# Mutating a helical minibinder against Ribonuclease 3

Target, Ribonuclease 3: MKEEEKLTEFQKLIDYKFNNEALLAQALYTAKYGNFNNQRKHCKEFSTIGDIVLKLILALKEYDDGIRTPEGITVSKQMLESNETFKKIALTEFSLDKYVTSMNDEDLVESIILADIFEAIAGAMFLDSNRDYLTVQEKIVNKFYDKYKSEFYK

Starting binder, 70 residues: NEEERKFISEIFDDIEALIRAMAKDGNPDAERFMKKLEEIRELNKNGSADVLPLLVRLFMAMIESMAEQQ

In silico complex, binder last:
Amino acid sequence: MKEEEKLTEFQKLIDYKFNNEALLAQALYTAKYGNFNNQRKHCKEFSTIGDIVLKLILALKEYDDGIRTPEGITVSKQMLESNETFKKIALTEFSLDKYVTSMNDEDLVESIILADIFEAIAGAMFLDSNRDYLTVQEKIVNKFYDKYKSEFYK
Amino acid sequence: NEEERKFISEIFDDIEALIRAMAKDGNPDAERFMKKLEEIRELNKNGSADVLPLLVRLFMAMIESMAEQQ
């Protein structure tokens, strides 16, 4: 699948049309791919911002869900502290392995790369939406939060 | 709430790490943001306020500052 087709299909999947598609393309580049291709900018530029954005959104949702009661205080630590959880969400809810631009020798499934890419997409959308974390909440977090919250409270 | 304190502490650590990266890149606002983060941390320790809205505002100011550095 050509890069333009990947970007178009992914934007349809997440129901968000980037104002600057170059941000989405960059978020989908692995560090290894970017380095091999003349030091092209890649997902790592956005992943730190995206990690913070996702954590703040999750904190606000837990706060709004009444996390202040002793029995219902915690969304699972797994959801909030695990690269494996973000990797699982990336694969099952967003099919990210189909859209990542990587080198042929990269194993997306057996590494933390998809978690980094997931964070990078959140960071890129935050920047593209003129720093609107509510857009990231609607288009990314709300797609998985209710499903994964109920699994962690079993 | 120990779990809330732990989760909030991780947000503080992540924001601090971002501020330190901004300082390394020469951002002129990094020192001011660190001072603000420490003020919020003290409010959190004393139980004086709900710090989540303050952390969101600080983070938004940091992002705006980084955009101006381009």

The binder lays its first and third helices against a largely helical site. The target offers a hydrophobic surface, including Ile49, Ile52, Leu56, Ala59, Leu60 and Phe126, bordered by charged residues such as Lys55, Glu81 and Arg131. All structures and binding changes described here come from computational prediction, not laboratory measurement. Each round mutates the binder, starting from the best design so far, the current lead.

## Round 1: Glu10Asp, Ile15Met and Ala67Glu

In helix 1, Glu10 lies against the target's like-charged Glu81, and Ile15 grazes target Ile52. In helix 3, Ala67 just reaches target Arg131. Given these mutations, the model expects improved binding, and the variant becomes the current lead.

Asp10 remains near Glu81 without pressing on it, Met15 packs against Ile52, and Glu67 forms a salt bridge with Arg131. Each could help, but their contributions cannot be separated.

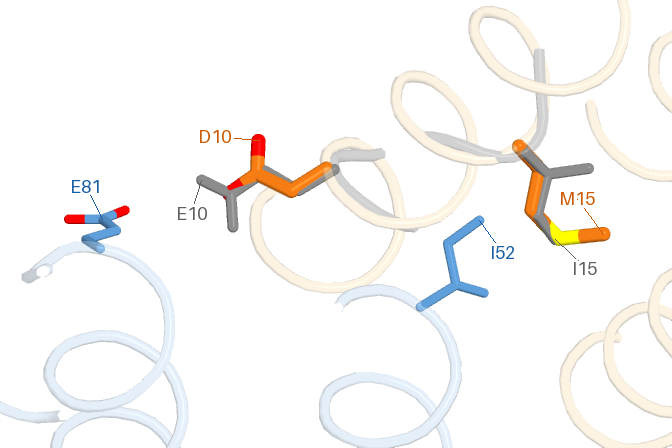
Glu10Asp and Ile15Met beside target Ile52 and Glu81, with old side chains gray, new ones orange and target residues blue. Dashes in these pictures mark polar contacts in a single prediction; the text goes by what most predictions agree on, which may be fewer bonds.

## Round 2: Asp14Glu, Phe59Leu and Met60Tyr

Asp14 forms a salt bridge with target Lys55, close to Asp51. In helix 3, Phe59 covers target Ile52, Val53, Leu56 and Phe126, while Met60 meets Phe126 and Arg131. Against the target, this form is predicted to perform far worse than the current lead.

No reliable binding arrangement emerges. Shrinking Phe59 may leave a hydrophobic gap, although either accompanying mutation could be responsible.

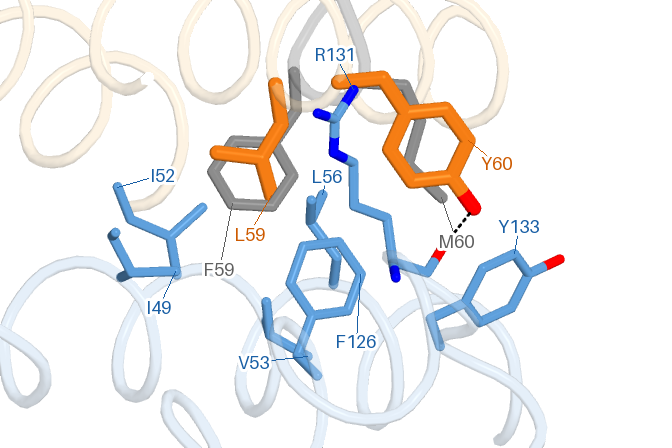
Phe59Leu and Met60Tyr, with target residues including Ile52, Leu56, Phe126 and Arg131.

## Round 3: Leu55Asn

Leu55, in helix 3, makes only glancing contact with target Leu56. The computed consequence of Leu55Asn for complex formation is a large loss.

The model cannot place the variant confidently. So small a contact hardly explains this; the leucine may support the binder's own hydrophobic core, where a polar amide would fit poorly.

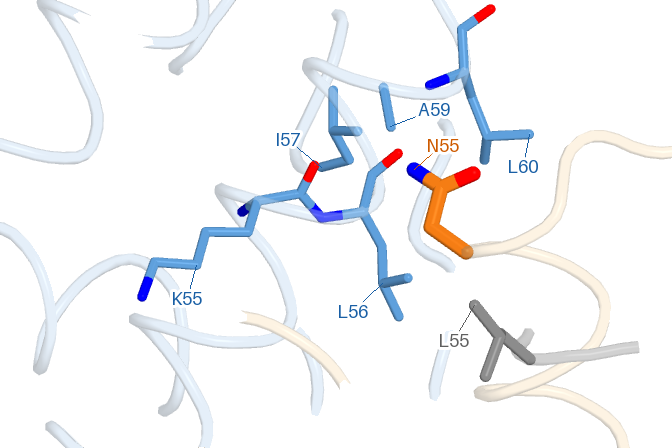
Leu55Asn laid onto the earlier design's pose, near target Lys55, Leu56 and Ala59.

## Round 4: Phe7Leu, Ile11Tyr and Glu67Phe

In helix 1, Phe7 contacts target Leu58, Ala59, Lys77 and Leu80, and Ile11 contacts Lys55 and Leu56. Glu67 pairs with target Arg131. Applied together, these mutations yield a much looser predicted binder.

The complex is left uncertain. Removing an aromatic ring, crowding position 11 and abolishing a salt bridge are all plausible causes.

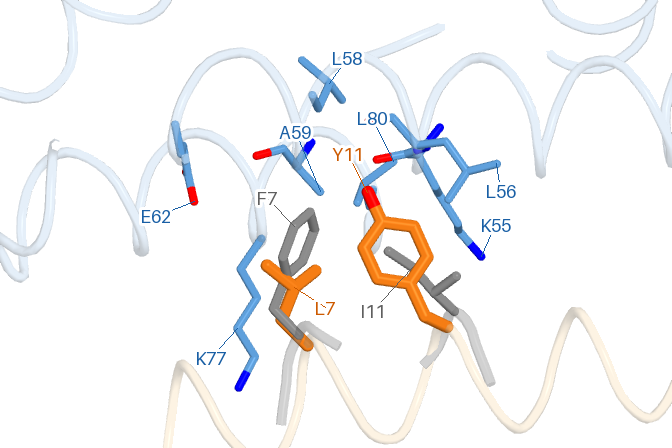
Phe7Leu and Ile11Tyr superposed on the earlier design's pose, with target Lys55, Leu56, Ala59 and Leu80.

## Round 5: Leu18Ile, Leu52Gln and Leu55Phe

Leu18, in helix 1, rests on target Thr48 and Ile52. Binder Leu52, in helix 3, meets target Ala59, Leu60 and Tyr63, while Leu55 brushes Leu56. Should these mutations be adopted, the target is expected to be held far more weakly.

No dependable pose is found. Glutamine may be too polar for its patch, but the other mutations are not ruled out.

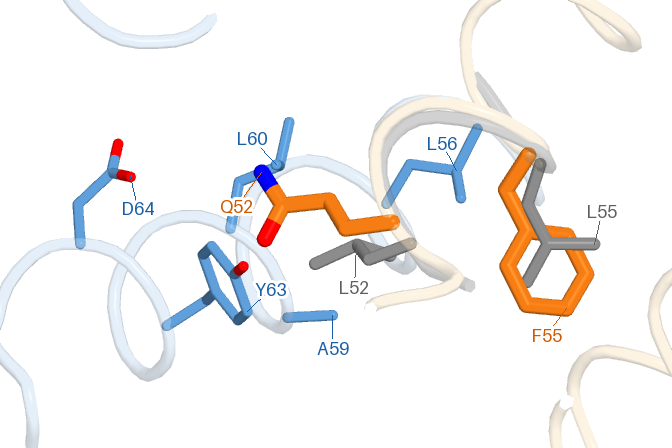
Leu52Gln and Leu55Phe laid onto the earlier design's pose, facing target Leu56, Ala59, Leu60 and Tyr63.

## Round 6: Glu4Lys

Glu4, near the start of helix 1, leans on target Ile73. Given Glu4Lys, the model expects essentially unaltered binding, and the current lead stays.

Lys4 touches the same isoleucine. The tolerated reversal suggests that charge matters little here.

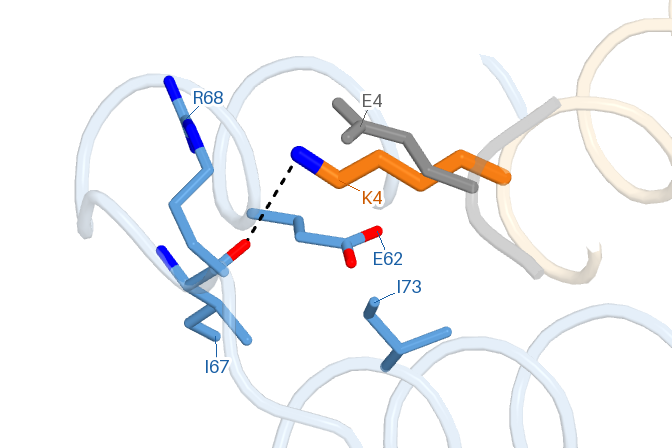
Glu4Lys, with target Glu62, Ile67, Arg68 and Ile73.

## Round 7: Ile63Leu

Ile63, in helix 3, fits against target Ile49, Phe126 and Arg131. The Ile63Leu form is predicted to perform much worse than the current lead.

It has no trustworthy pose. Since these residues are equal in size and similarly hydrophobic, the position of the side-chain branch probably matters.

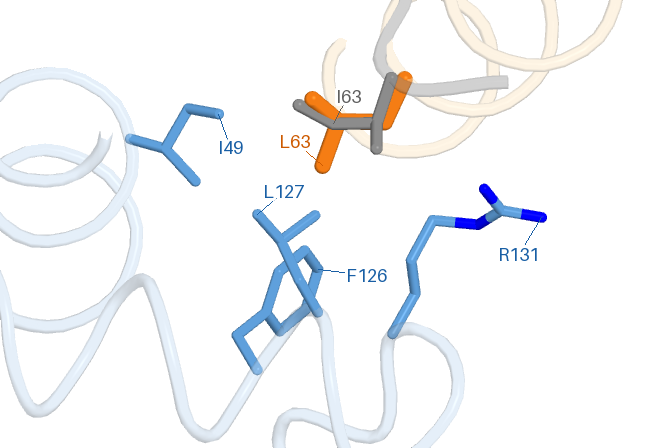
Ile63Leu beside target Ile49, Phe126, Leu127 and Arg131.

## Round 8: Phe7Met

Phe7 lies among target Leu58, Ala59, Lys77 and Leu80. The modelled consequence of Phe7Met is a loss in binding.

Met7 keeps Ala59 and Leu80 but trades the other partners for Glu62 and Ser76. A flexible chain may fill this space less well than a rigid ring.

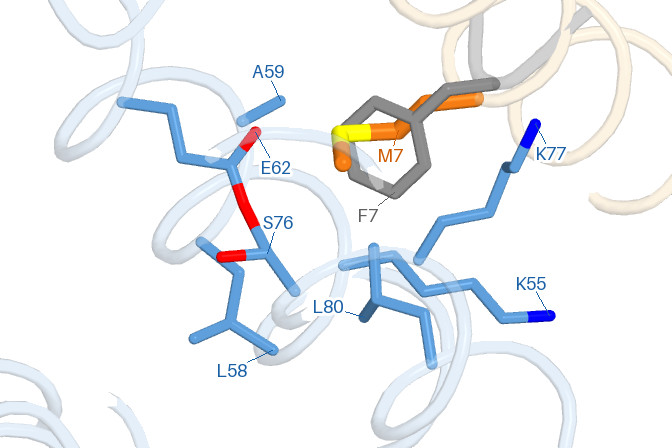
Phe7Met among target residues including Leu58, Ala59, Ser76 and Leu80.

## Round 9: Glu4Trp

Glu4 still has target Ile73 as its partner. Glu4Trp, applied to this binder, yields a much tighter predicted binder and becomes the current lead.

Trp4 lies against target Ala59, Glu62 and Tyr63. Binder Phe7 gains target Lys55 and Met79, and Asp10 no longer sits near Glu81. The broad indole ring probably buries surface that neither glutamate nor lysine can cover.

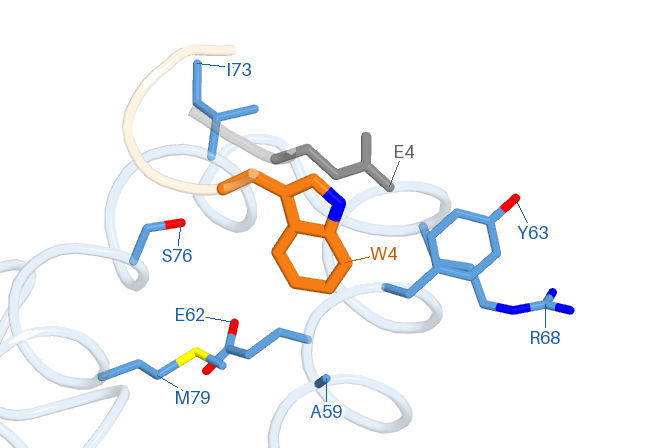
Glu4Trp, with target Ala59, Glu62, Tyr63 and Ile73.

## Round 10: Leu52Ile

Binder Leu52 contacts target Ala59, Leu60 and Tyr63. Should Leu52Ile be adopted, the target is expected to be held more tightly, so this mutation is carried forward.

The isoleucine retains Ala59 and Leu60 but releases Tyr63, while binder Val56 gains target Leu60. The different branching may let helix 3 settle more snugly.

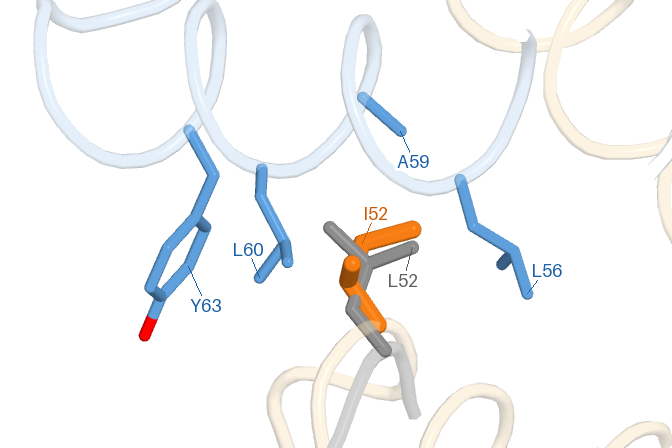
Leu52Ile facing target Leu56, Ala59, Leu60 and Tyr63.

## Round 11: Ile8Thr

Ile8, in helix 1, only skims target Ala59. Given Ile8Thr, the model expects greatly diminished binding.

Thr8 makes no lasting target contact, and binder Trp4 shifts from target Ala59 and Glu62 toward Ile73. Ile8 may act indirectly, by positioning the tryptophan or its helix.

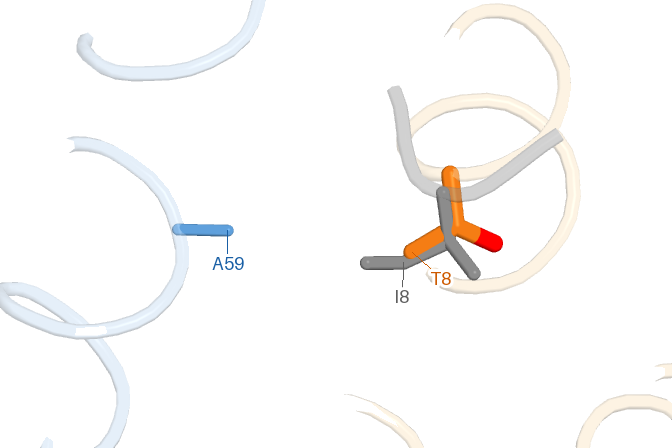
Ile8Thr near target Ala59.

## Round 12: Ile11Leu

Ile11 sits against target Lys55 and Leu56. The Ile11Leu form is predicted to perform worse than the current lead.

Leu11 touches the same residues, so the contacts do not explain the decline.

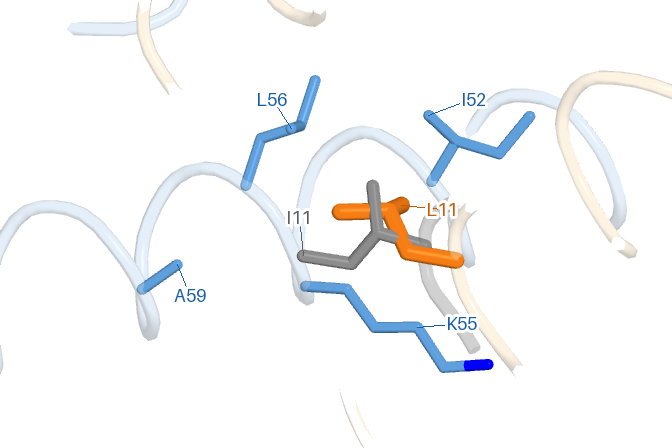
Ile11Leu beside target Ile52, Lys55, Leu56 and Ala59.

## Round 13: Ile8Leu

Ile8 lies at the edge of contact with target Ala59. The computed consequence of Ile8Leu is a loss in binding.

Leu8 has no stable target partner, and binder Trp4 loses target Glu62. Leucine costs less than threonine, suggesting that both hydrophobicity and isoleucine's shape count here.

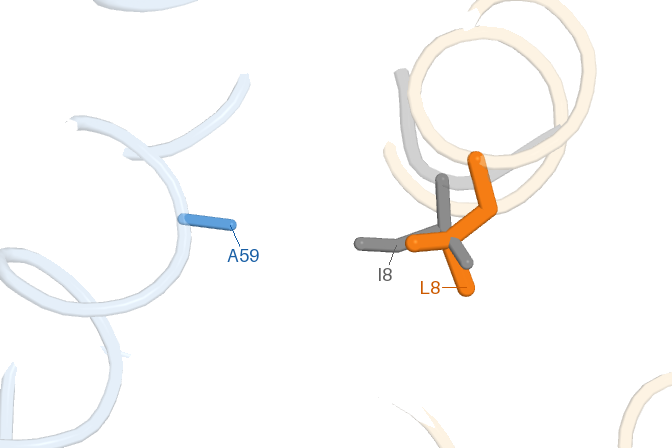
Ile8Leu near target Ala59.

## Round 14: Ile63Leu

In the current lead, now carrying Trp4 and Ile52, Ile63 still meets target Ile49, Phe126 and Arg131. Ile63Leu, applied here, yields a far looser predicted binder.

Leu63 keeps Phe126 and Arg131, adding a backbone hydrogen bond to the latter, but loses Ile49. At the far end of the interface, binder Trp4 moves from target Ala59 and Glu62 to Pro70 and Ile73. A poor local fit may therefore displace the whole binder.

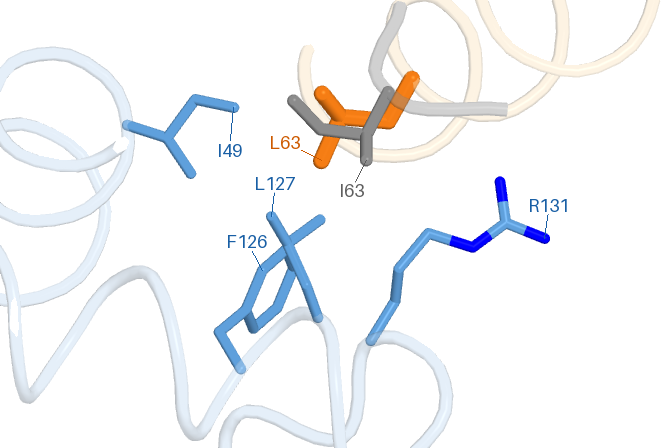
Ile63Leu, with target Ile49, Phe126, Leu127 and Arg131.

## Round 15: Lys6Gln, Phe7Met and Ile63Leu

Lys6, in helix 1, touches target Leu80, and Phe7 now contacts Lys55, Ala59, Ser76 and Met79. Ile63 meets target Ile49, Phe126 and Arg131. Should all three be mutated, the target is expected to be held much more weakly.

The model settles on no convincing complex. Phe7Met and Ile63Leu are each unfavorable alone, so little can be inferred about Lys6Gln.

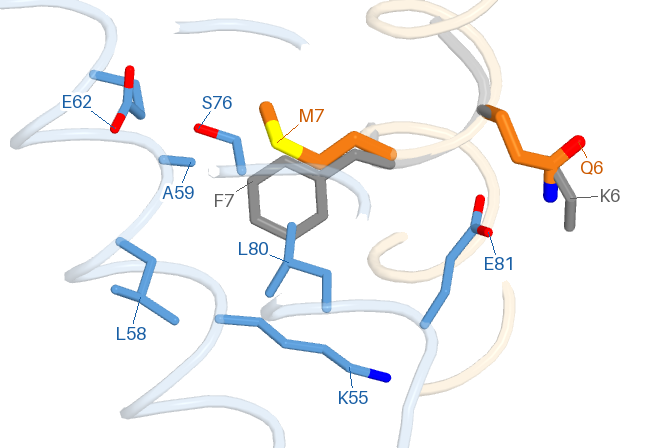
Lys6Gln and Phe7Met, with target residues including Lys55, Ala59, Ser76 and Leu80.

## Round 16: Trp4Val

In the current lead, Trp4 covers target Ala59, Glu62 and Ile67. Given Trp4Val, the model expects diminished binding.

Val4 touches target Pro70 and Ile73 instead, and binder Lys6 approaches the like-charged target Lys77. Hydrophobicity alone seems insufficient without the ring's reach.

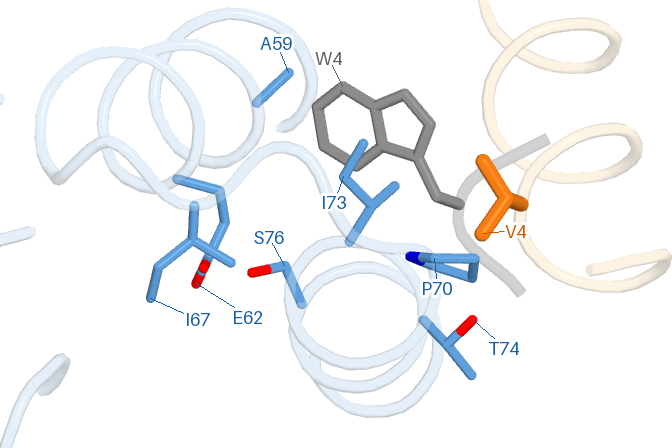
Trp4Val among target Ala59, Glu62, Ile67, Pro70 and Ile73.

## The final design

The best design comes from round 10 and carries Glu4Trp, Glu10Asp, Ile15Met, Leu52Ile and Ala67Glu. Its interface is modelled confidently, and its predicted binding is far better than that of the starting binder.

Final binder: NEEWRKFISDIFDDMEALIRAMAKDGNPDAERFMKKLEEIRELNKNGSADVIPLLVRLFMAMIESMEEQQ

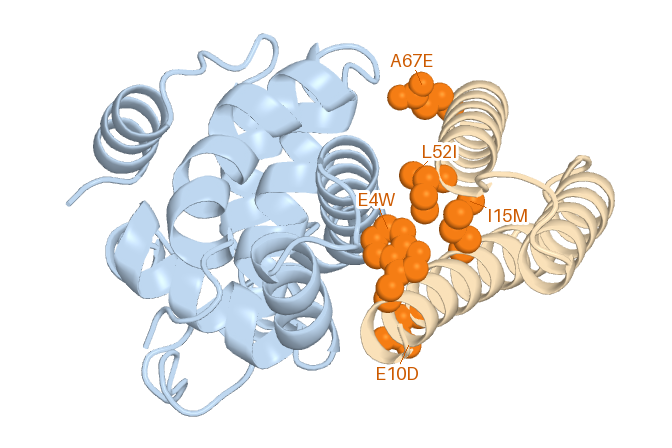
The whole final complex, with the target pale blue, the binder pale orange and side chains differing from the start as orange spheres.

## What the target wants from a binder

The predictions favor closely fitted hydrophobic side chains on both helices. Helix 1 does best with tryptophan at position 4, over target Ala59 and Glu62, phenylalanine at 7, and isoleucine at 11 against target Lys55 and Leu56. Helix 3 does best with isoleucine at 52, against target Ala59 and Leu60, and at 63, against target Ile49 and Phe126.

The favored design also sets Met15, Leu18, Phe59 and Met60 on the hydrophobic surface, with salt bridges from Asp14 to target Lys55 and Glu67 to target Arg131. These positions change only in combination, so their individual worth is less certain.

The predictions argue against replacing the rings at 4 and 7 with smaller side chains, or placing polar residues at 8 and 55, even though those two scarcely touch the target. They also warn against treating leucine and isoleucine as interchangeable: isoleucine is preferred at binder positions 8, 11, 52 and 63.